A tyrosine, at the end of a helix and flanked by leucines, stood out in the site we are looking at today. It belonged to an ORF6N domain-containing protein from Bacteroidales, and the binder was a nanobody. The structures and outcomes all came from computed interfaces; nothing was measured experimentally.

Here is the target: MDLQIIQNKIFEVRGYRVMLDLHLAELYQVETRALKQAVKRNIDRFPSDFMFELNKDEWLGLITNCDKFPDNIRHTPTPPMAFTEQG

And the starting nanobody: QVQLQESGGGLVQAGGSLRLSCTYSGQISSILLFGWFRQAPGKERETVATIFAKIGLTQYADAVKGRFTISRDNAKDTVYLEMNSLKPEDTAVYYCASTTLSPDGTLTDNWGQGTQVTVSS

Here is the predicted structure of the unmutated complex.
Amino acid sequence: MDLQIIQNKIFEVRGYRVMLDLHLAELYQVETRALKQAVKRNIDRFPSDFMFELNKDEWLGLITNCDKFPDNIRHTPTPPMAFTEQG
Amino acid sequence: QVQLQESGGGLVQAGGSLRLSCTYSGQISSILLFGWFRQAPGKERETVATIFAKIGLTQYADAVKGRFTISRDNAKDTVYLEMNSLKPEDTAVYYCASTTLSPDGTLTDNWGQGTQVTVSS
Repeated sequence: MDLQIIQNKIFEVRGYRVMLDLHLAELYQVETRALKQAVKRNIDRFPSDFMFELNKDEWLGLITNCDKFPDNIRHTPTPPMAFTEQG
Repeated sequence: QVQLQESGGGLVQAGGSLRLSCTYSGQISSILLFGWFRQAPGKERETVATIFAKIGLTQYADAVKGRFTISRDNAKDTVYLEMNSLKPEDTAVYYCASTTLSPDGTLTDNWGQGTQVTVSS
């Protein structure tokens, strides 16, 4: 896994370093919906603040200020799930 | 399949430190997370710390924040749990686990055999 690819997909949201569900799904070559369902079905096994869903304003801010997102995501944005680094 | 083997457990005095190791092998490319879990007698198994395998983001249970550190050394195929400022309530069997994400979105856990940590007062 290329470090530059990973670094380009780490953002700061609410003071956390995060990776978004679409980028994590890409790394594992799975559909984003499949990743989100797997996490939601198993959420009780993870520490608190392991993930949160972006609100619309946070998502719009990332899309507007960053060209790292695919064009189709920019056109029909649904706020993604963010996986956090705590601590 | 992923195989996991814990080591490094033992008896330690309160306030002391211990480092657990978990060596892993097998089909590791689809591992989403590694984690440390613990189970004290008469209690349910609980999450201690997790680390995302490919991106390195870490998460901790509230009870261990600031005292425990999870890390991974990819060159040695090993996940570590550094435990500092140990308390008697940290006494438990500690398990290493991996969570594999299949293409259809199924999560599958693989568990080690566990290593005993005993913290005396």

Numbering ran sequentially along each chain, without an antibody scheme. That tyrosine, the target's Tyr28, met the binder's CDR1, CDR2 and CDR3. CDR2 also covered a hydrophobic patch around the target's Leu24, Phe50 and Phe83, while CDR3 lay along the helix carrying Ala38 and Arg45. Each candidate was made from the running best and compared with it.

We begin with T106N in CDR3, which left predicted affinity about unchanged. The threonine had no steady partner, and the asparagine only grazed the target's Arg41.

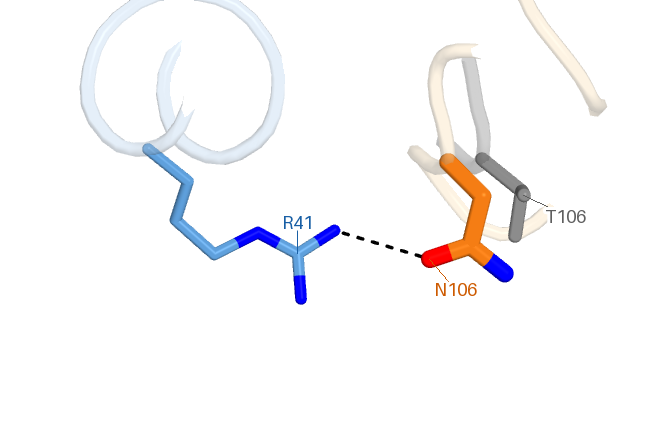
T106N near the target's Arg41, with the old side chain gray, the new one orange and target residues blue. The close-ups each come from a single predicted structure, whose polar contacts are dashed; the description keeps to bonds found in a majority of the models.

The next candidate combined L57I in CDR2 with T99D in CDR3 and came out behind in the prediction. Leu57 had rested against the target's Val18, Thr84 and Glu85, and Thr99 had brushed its Arg45. No reliable pose emerged, so neither mutation could be singled out.

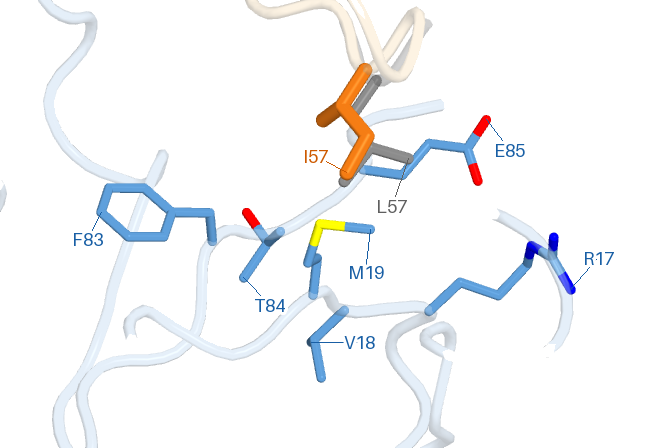
L57I with the target's Val18, Thr84 and Glu85.

S30D in CDR1, together with G105L in CDR3, underperformed in silico. The serine had only skimmed the target's Tyr28, and the glycine its Ala34 and Ala38. Added charge or bulk may have been responsible, but the placement was too uncertain to tell.

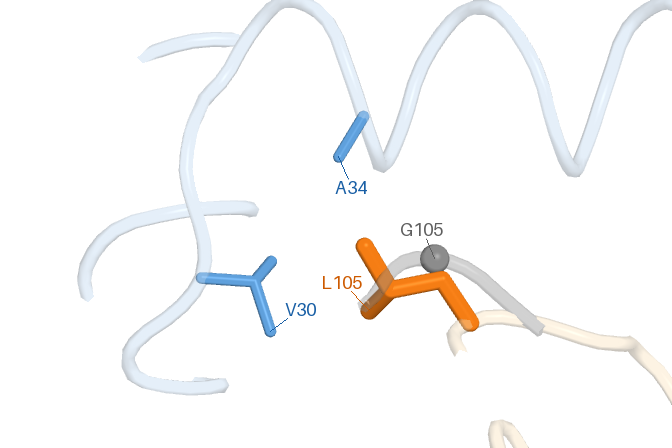
G105L beside the target's Val30 and Ala34.

F52M and I55V, both in CDR2, were predicted to be harmless as a pair. Methionine took over the ring's packing against the target's Leu24, Phe50 and Phe83, and valine kept isoleucine's partners, Ile6 and Met19. The hydrophobic patch stayed covered, and the starting design remained the running best.

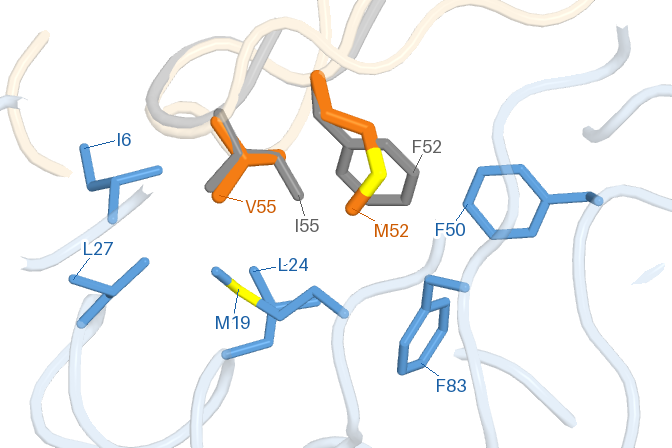
F52M and I55V among the target's Ile6, Met19, Leu24, Phe50 and Phe83.

With G105A in CDR3, predicted affinity held level. The new methyl group turned a glancing touch into packing on the target's Ala34, apparently too little to matter.

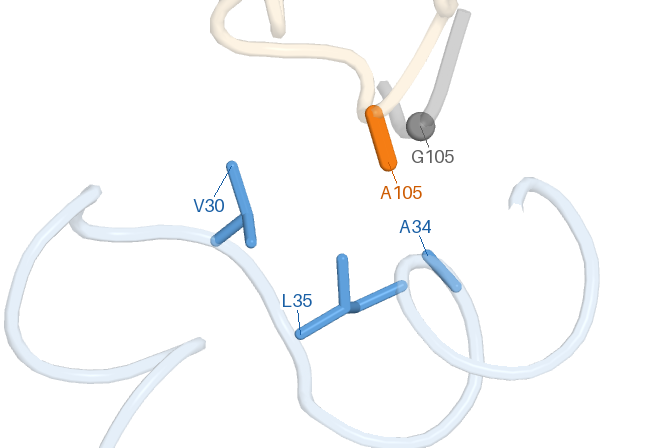
G105A next to the target's Ala34.

L57M in CDR2 came out ahead in the prediction and became the running best. Methionine lay against the target's Val18, Thr84 and Glu85 just as leucine had, while the binder's Leu101 lost touch with Tyr28. These contacts did not explain the gain, though a flexible, unbranched chain may have fitted more comfortably.

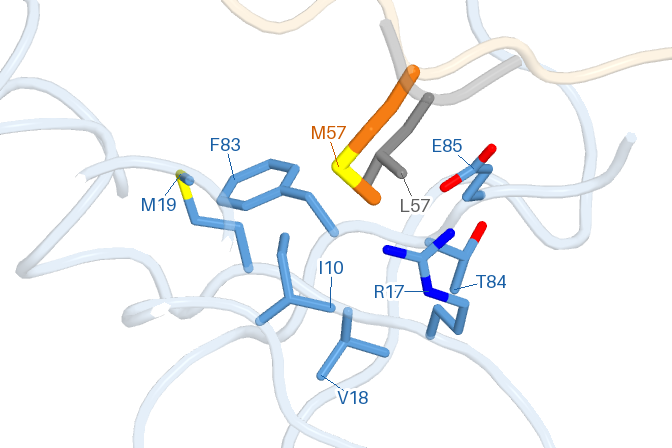
L57M with the target's Val18, Phe83, Thr84 and Glu85.

Then came K54F in CDR2 with P103K in CDR3, and predicted affinity decreased sharply. Lys54 had packed against the target's Met1 and Tyr28 and hydrogen-bonded to the Leu27 backbone, which a phenyl ring cannot do. Pro103 had merely brushed Val30. With both changed and no dependable pose, the cause stayed open.

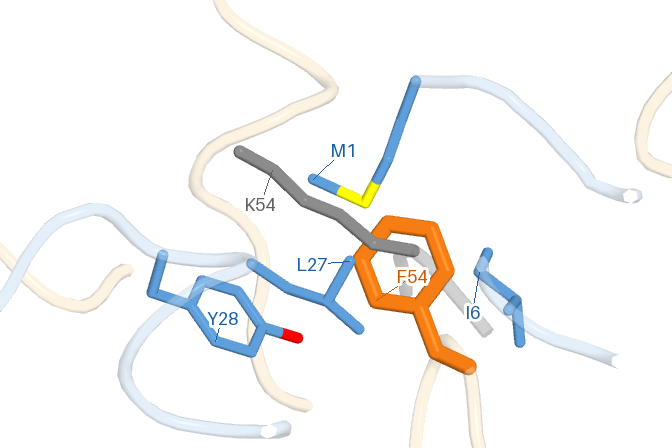
K54F near the target's Met1, Leu27 and Tyr28.

T106N, now on the Met57 background, was about even by the score. Where threonine had no lasting contact, asparagine only skimmed the target's Ala38 and Arg41.

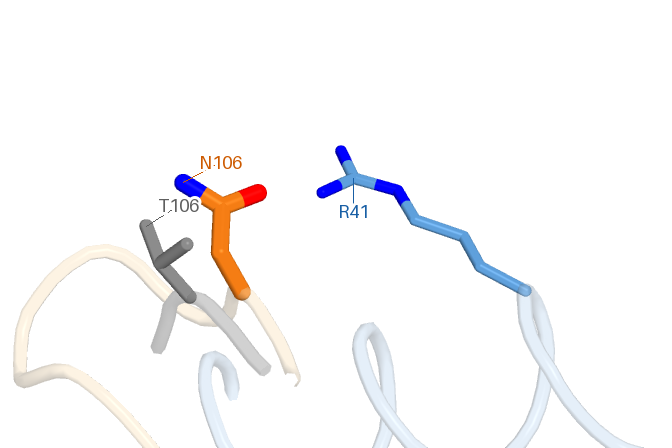
T106N and the target's Arg41.

A candidate pairing T58L in CDR2 with D109S in CDR3 was inferior by the score. Leu58 preserved the main-chain hydrogen bond to the target's Gln86, and the binder's Leu101 regained Tyr28. But Asp109's salt bridge to the target's Arg45 became an ordinary hydrogen bond. Losing that charge pairing was a plausible cause, although it was not isolated.

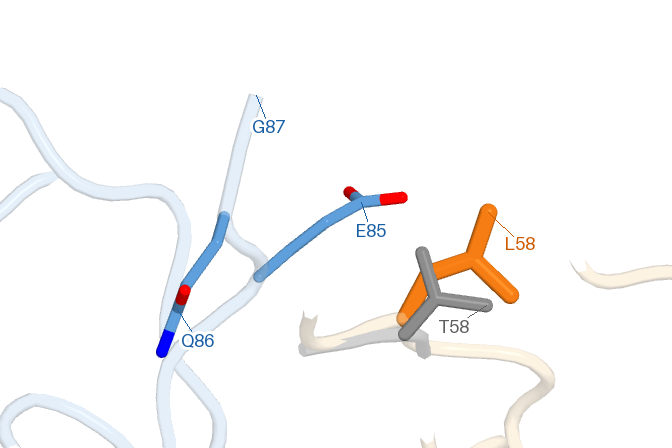
T58L along the target's Glu85, Gln86 and Gly87.

I55V in CDR2, on its own, increased predicted affinity greatly and joined Met57 in the running best. Valine kept the target's Ile6 and Leu24 but let go of Met19. Around it, Met57 traded the target's Val18 for Phe83, and Thr58 gained hydrogen bonds to Glu85 and Gly87, while Lys54 lost its bond to Leu27 and Gln59 its packing on Pro47.

The smaller side chain seemingly let the loop settle differently. Why had it done nothing earlier? That candidate carried Met52 and Leu57, so the benefit probably depended on the neighbours.

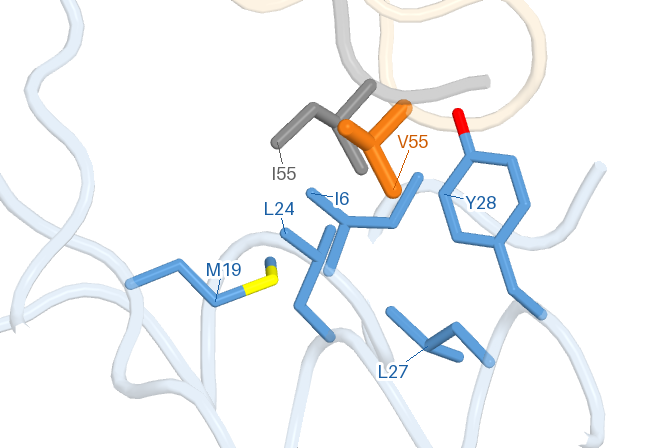
I55V among the target's Ile6, Met19 and Leu24.

V55S, at the same position, was predicted to be very harmful. Valine had nestled against the target's Ile6 and Leu24, and with serine no convincing pose remained. A small hydroxyl-bearing side chain presumably suited this greasy pocket poorly.

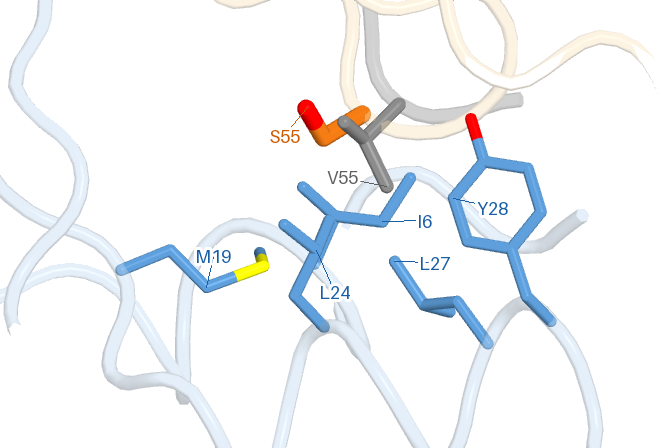
V55S facing the target's Ile6 and Leu24.

K54F in CDR2, this time with L101I in CDR3, fell far behind in the prediction. Lys54 had packed on the target's Tyr28 and bonded to it through the backbone, while Leu101 had covered Val30, Ala34 and Leu35. The candidate could not be placed confidently, and either the ring or the altered branching might have been at fault.

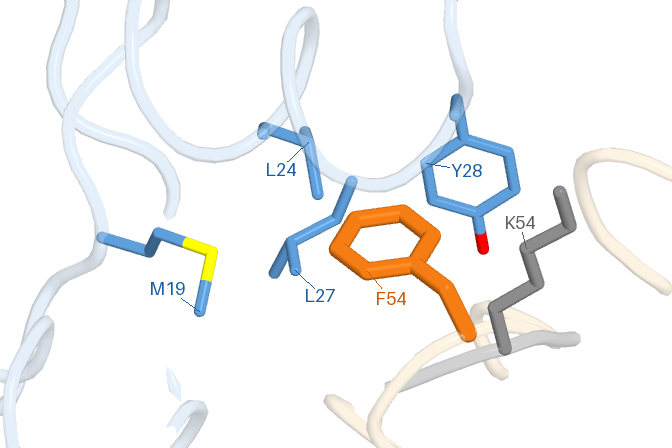
K54F near the target's Leu27 and Tyr28, with the variant laid onto the earlier design's pose.

G105N with T106N, side by side in CDR3, outperformed the running best in silico, and both were carried forward. Where glycine had only grazed the helix, Asn105 packed against the target's Ala34 and Gln37, hydrogen-bonded to Gln37, and made backbone bonds to Ala38 and Arg41. Position 106, previously idle, bonded to Asn42. The binder's Asp104 backbone also reached Arg41, and its Leu33 gained packing on Phe46.

Amides both donate and accept hydrogen bonds, which suited this polar helix face. Since T106N alone had been neutral in earlier designs, Asn105 was probably needed, though it was never tried alone.

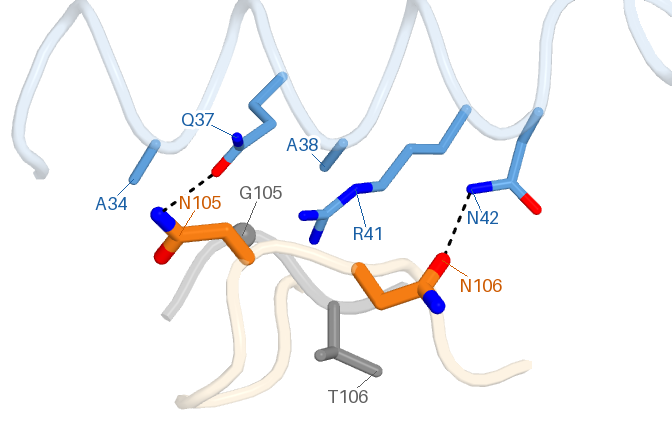
G105N and T106N along the target's Ala34, Gln37, Ala38, Arg41 and Asn42.

K54W in CDR2 underperformed badly in silico. Lysine had lain against the target's Tyr28, whereas tryptophan yielded no trustworthy pose. This single mutation suggested that a bulky ring was unwelcome here, consistent with both K54F candidates.

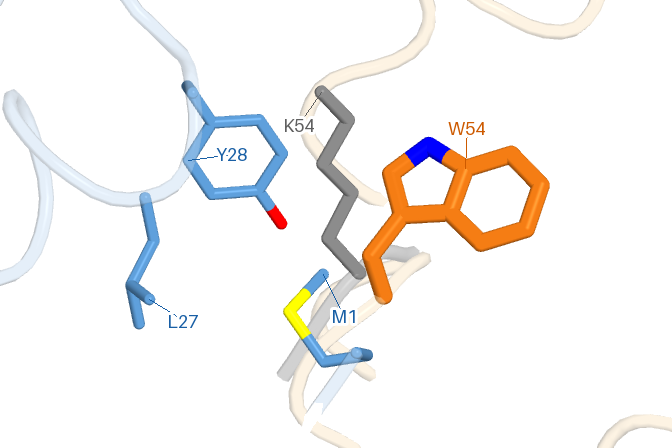
K54W beside the target's Met1, Leu27 and Tyr28.

For L33I in CDR1 plus F52G in CDR2, predicted affinity decreased steeply. Leu33 had packed on the target's Phe46 and Phe50, and Phe52 on Leu24, Tyr28, Phe50 and Phe83. No firm pose was found. Glycine would have left bare a patch that methionine could cover, making it the likelier, but unproven, culprit.

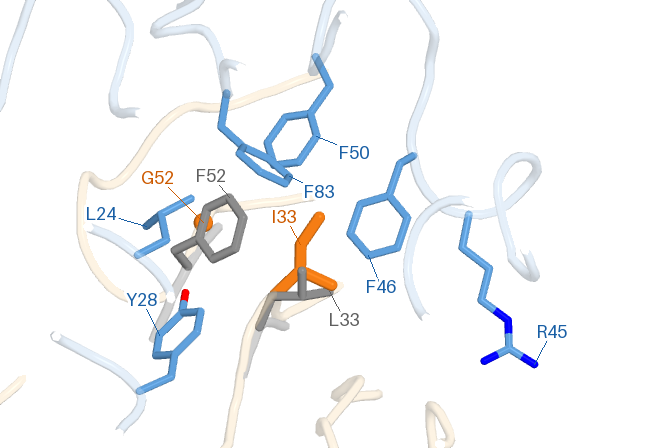
F52G and L33I with the target's Leu24, Tyr28, Phe46, Phe50 and Phe83.

T58S in CDR2 with N105V in CDR3 was far inferior by the score. Serine kept only the main-chain bond to the target's Gln86, losing Glu85 and Gly87. Valine still touched Ala34 but gave up asparagine's hydrogen bonds to Gln37, Ala38 and Arg41. The binder's Asp104 also released Arg41, so the polar network along the helix had apparently loosened.

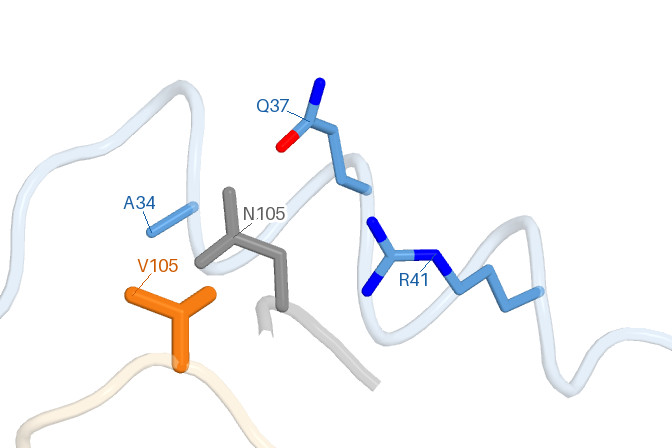
N105V by the target's Ala34, Gln37 and Arg41.

K54R in CDR2 made no real difference to predicted affinity. Arginine retained lysine's contacts with the target's Tyr28 and added a hydrogen bond to the Leu27 backbone. Either long, flexible, positive side chain seemed acceptable, and lysine stayed.

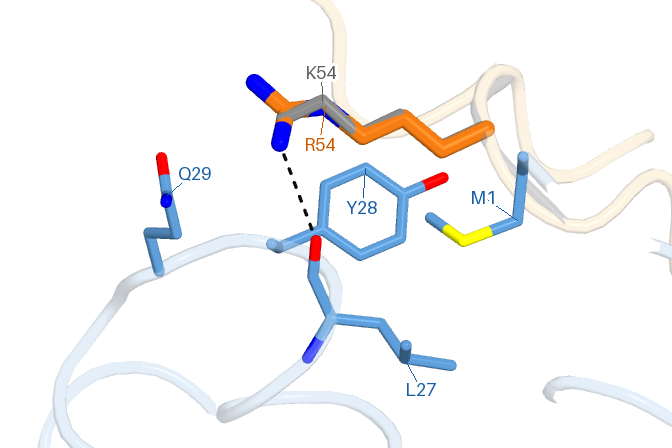
K54R with the target's Leu27 and Tyr28.

T58S in CDR2, by itself, was predicted to be harmless and was not adopted. Serine lost the bond to the target's Gly87 but kept the backbone bonds to Glu85 and Gln86. That pointed to N105V as the main liability in the earlier pair.

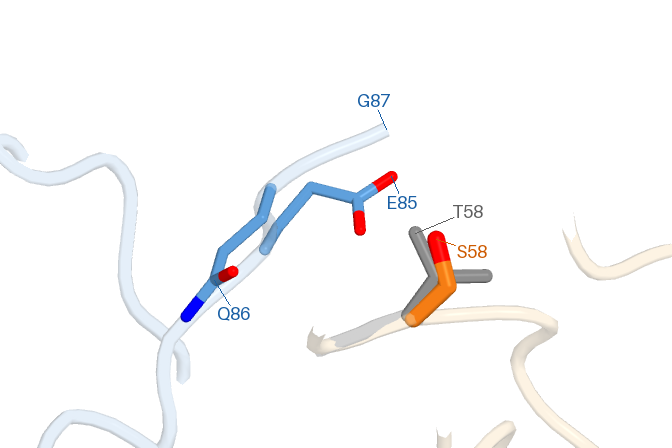
T58S along the target's Glu85, Gln86 and Gly87.

The best design overall therefore carried I55V, L57M, G105N and T106N. It came out far ahead of the start in the prediction, with a confidently modelled interface.

Its sequence was: QVQLQESGGGLVQAGGSLRLSCTYSGQISSILLFGWFRQAPGKERETVATIFAKVGMTQYADAVKGRFTISRDNAKDTVYLEMNSLKPEDTAVYYCASTTLSPDNNLTDNWGQGTQVTVSS

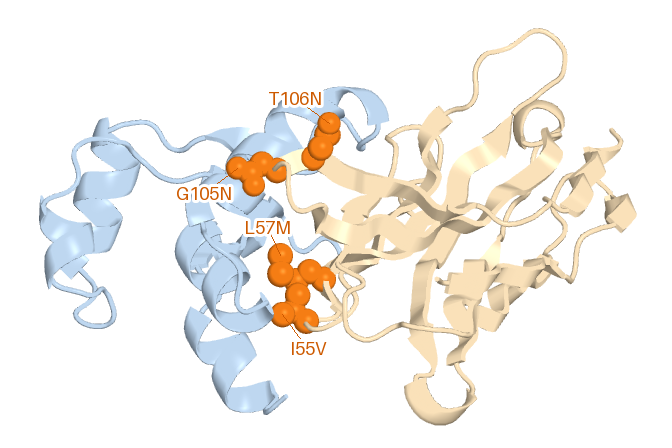
The final complex, with the target pale blue, the binder pale orange and side chains differing from the start as orange spheres.

So what did this target want? On its hydrophobic patch, the predictions favored a large nonpolar side chain at binder position 52, compact valine at 55 and methionine at 57. Beside the target's Tyr28, they favored lysine or arginine at 54. Binder residues 58 to 60 held the target's Glu85 and Gln86 largely through backbone bonds, with threonine or serine acceptable at 58.

Along the helix, the predictions favored asparagines at binder positions 105 and 106, facing the target's Gln37 and Asn42, and, more tentatively, an aspartate at 109 opposite Arg45. They argued against serine at 55, bulky rings at 54 and probably valine at 105 and glycine at 52. The favored binder brought well-sized nonpolar side chains to the patch and hydrogen-bonding ones to the helix.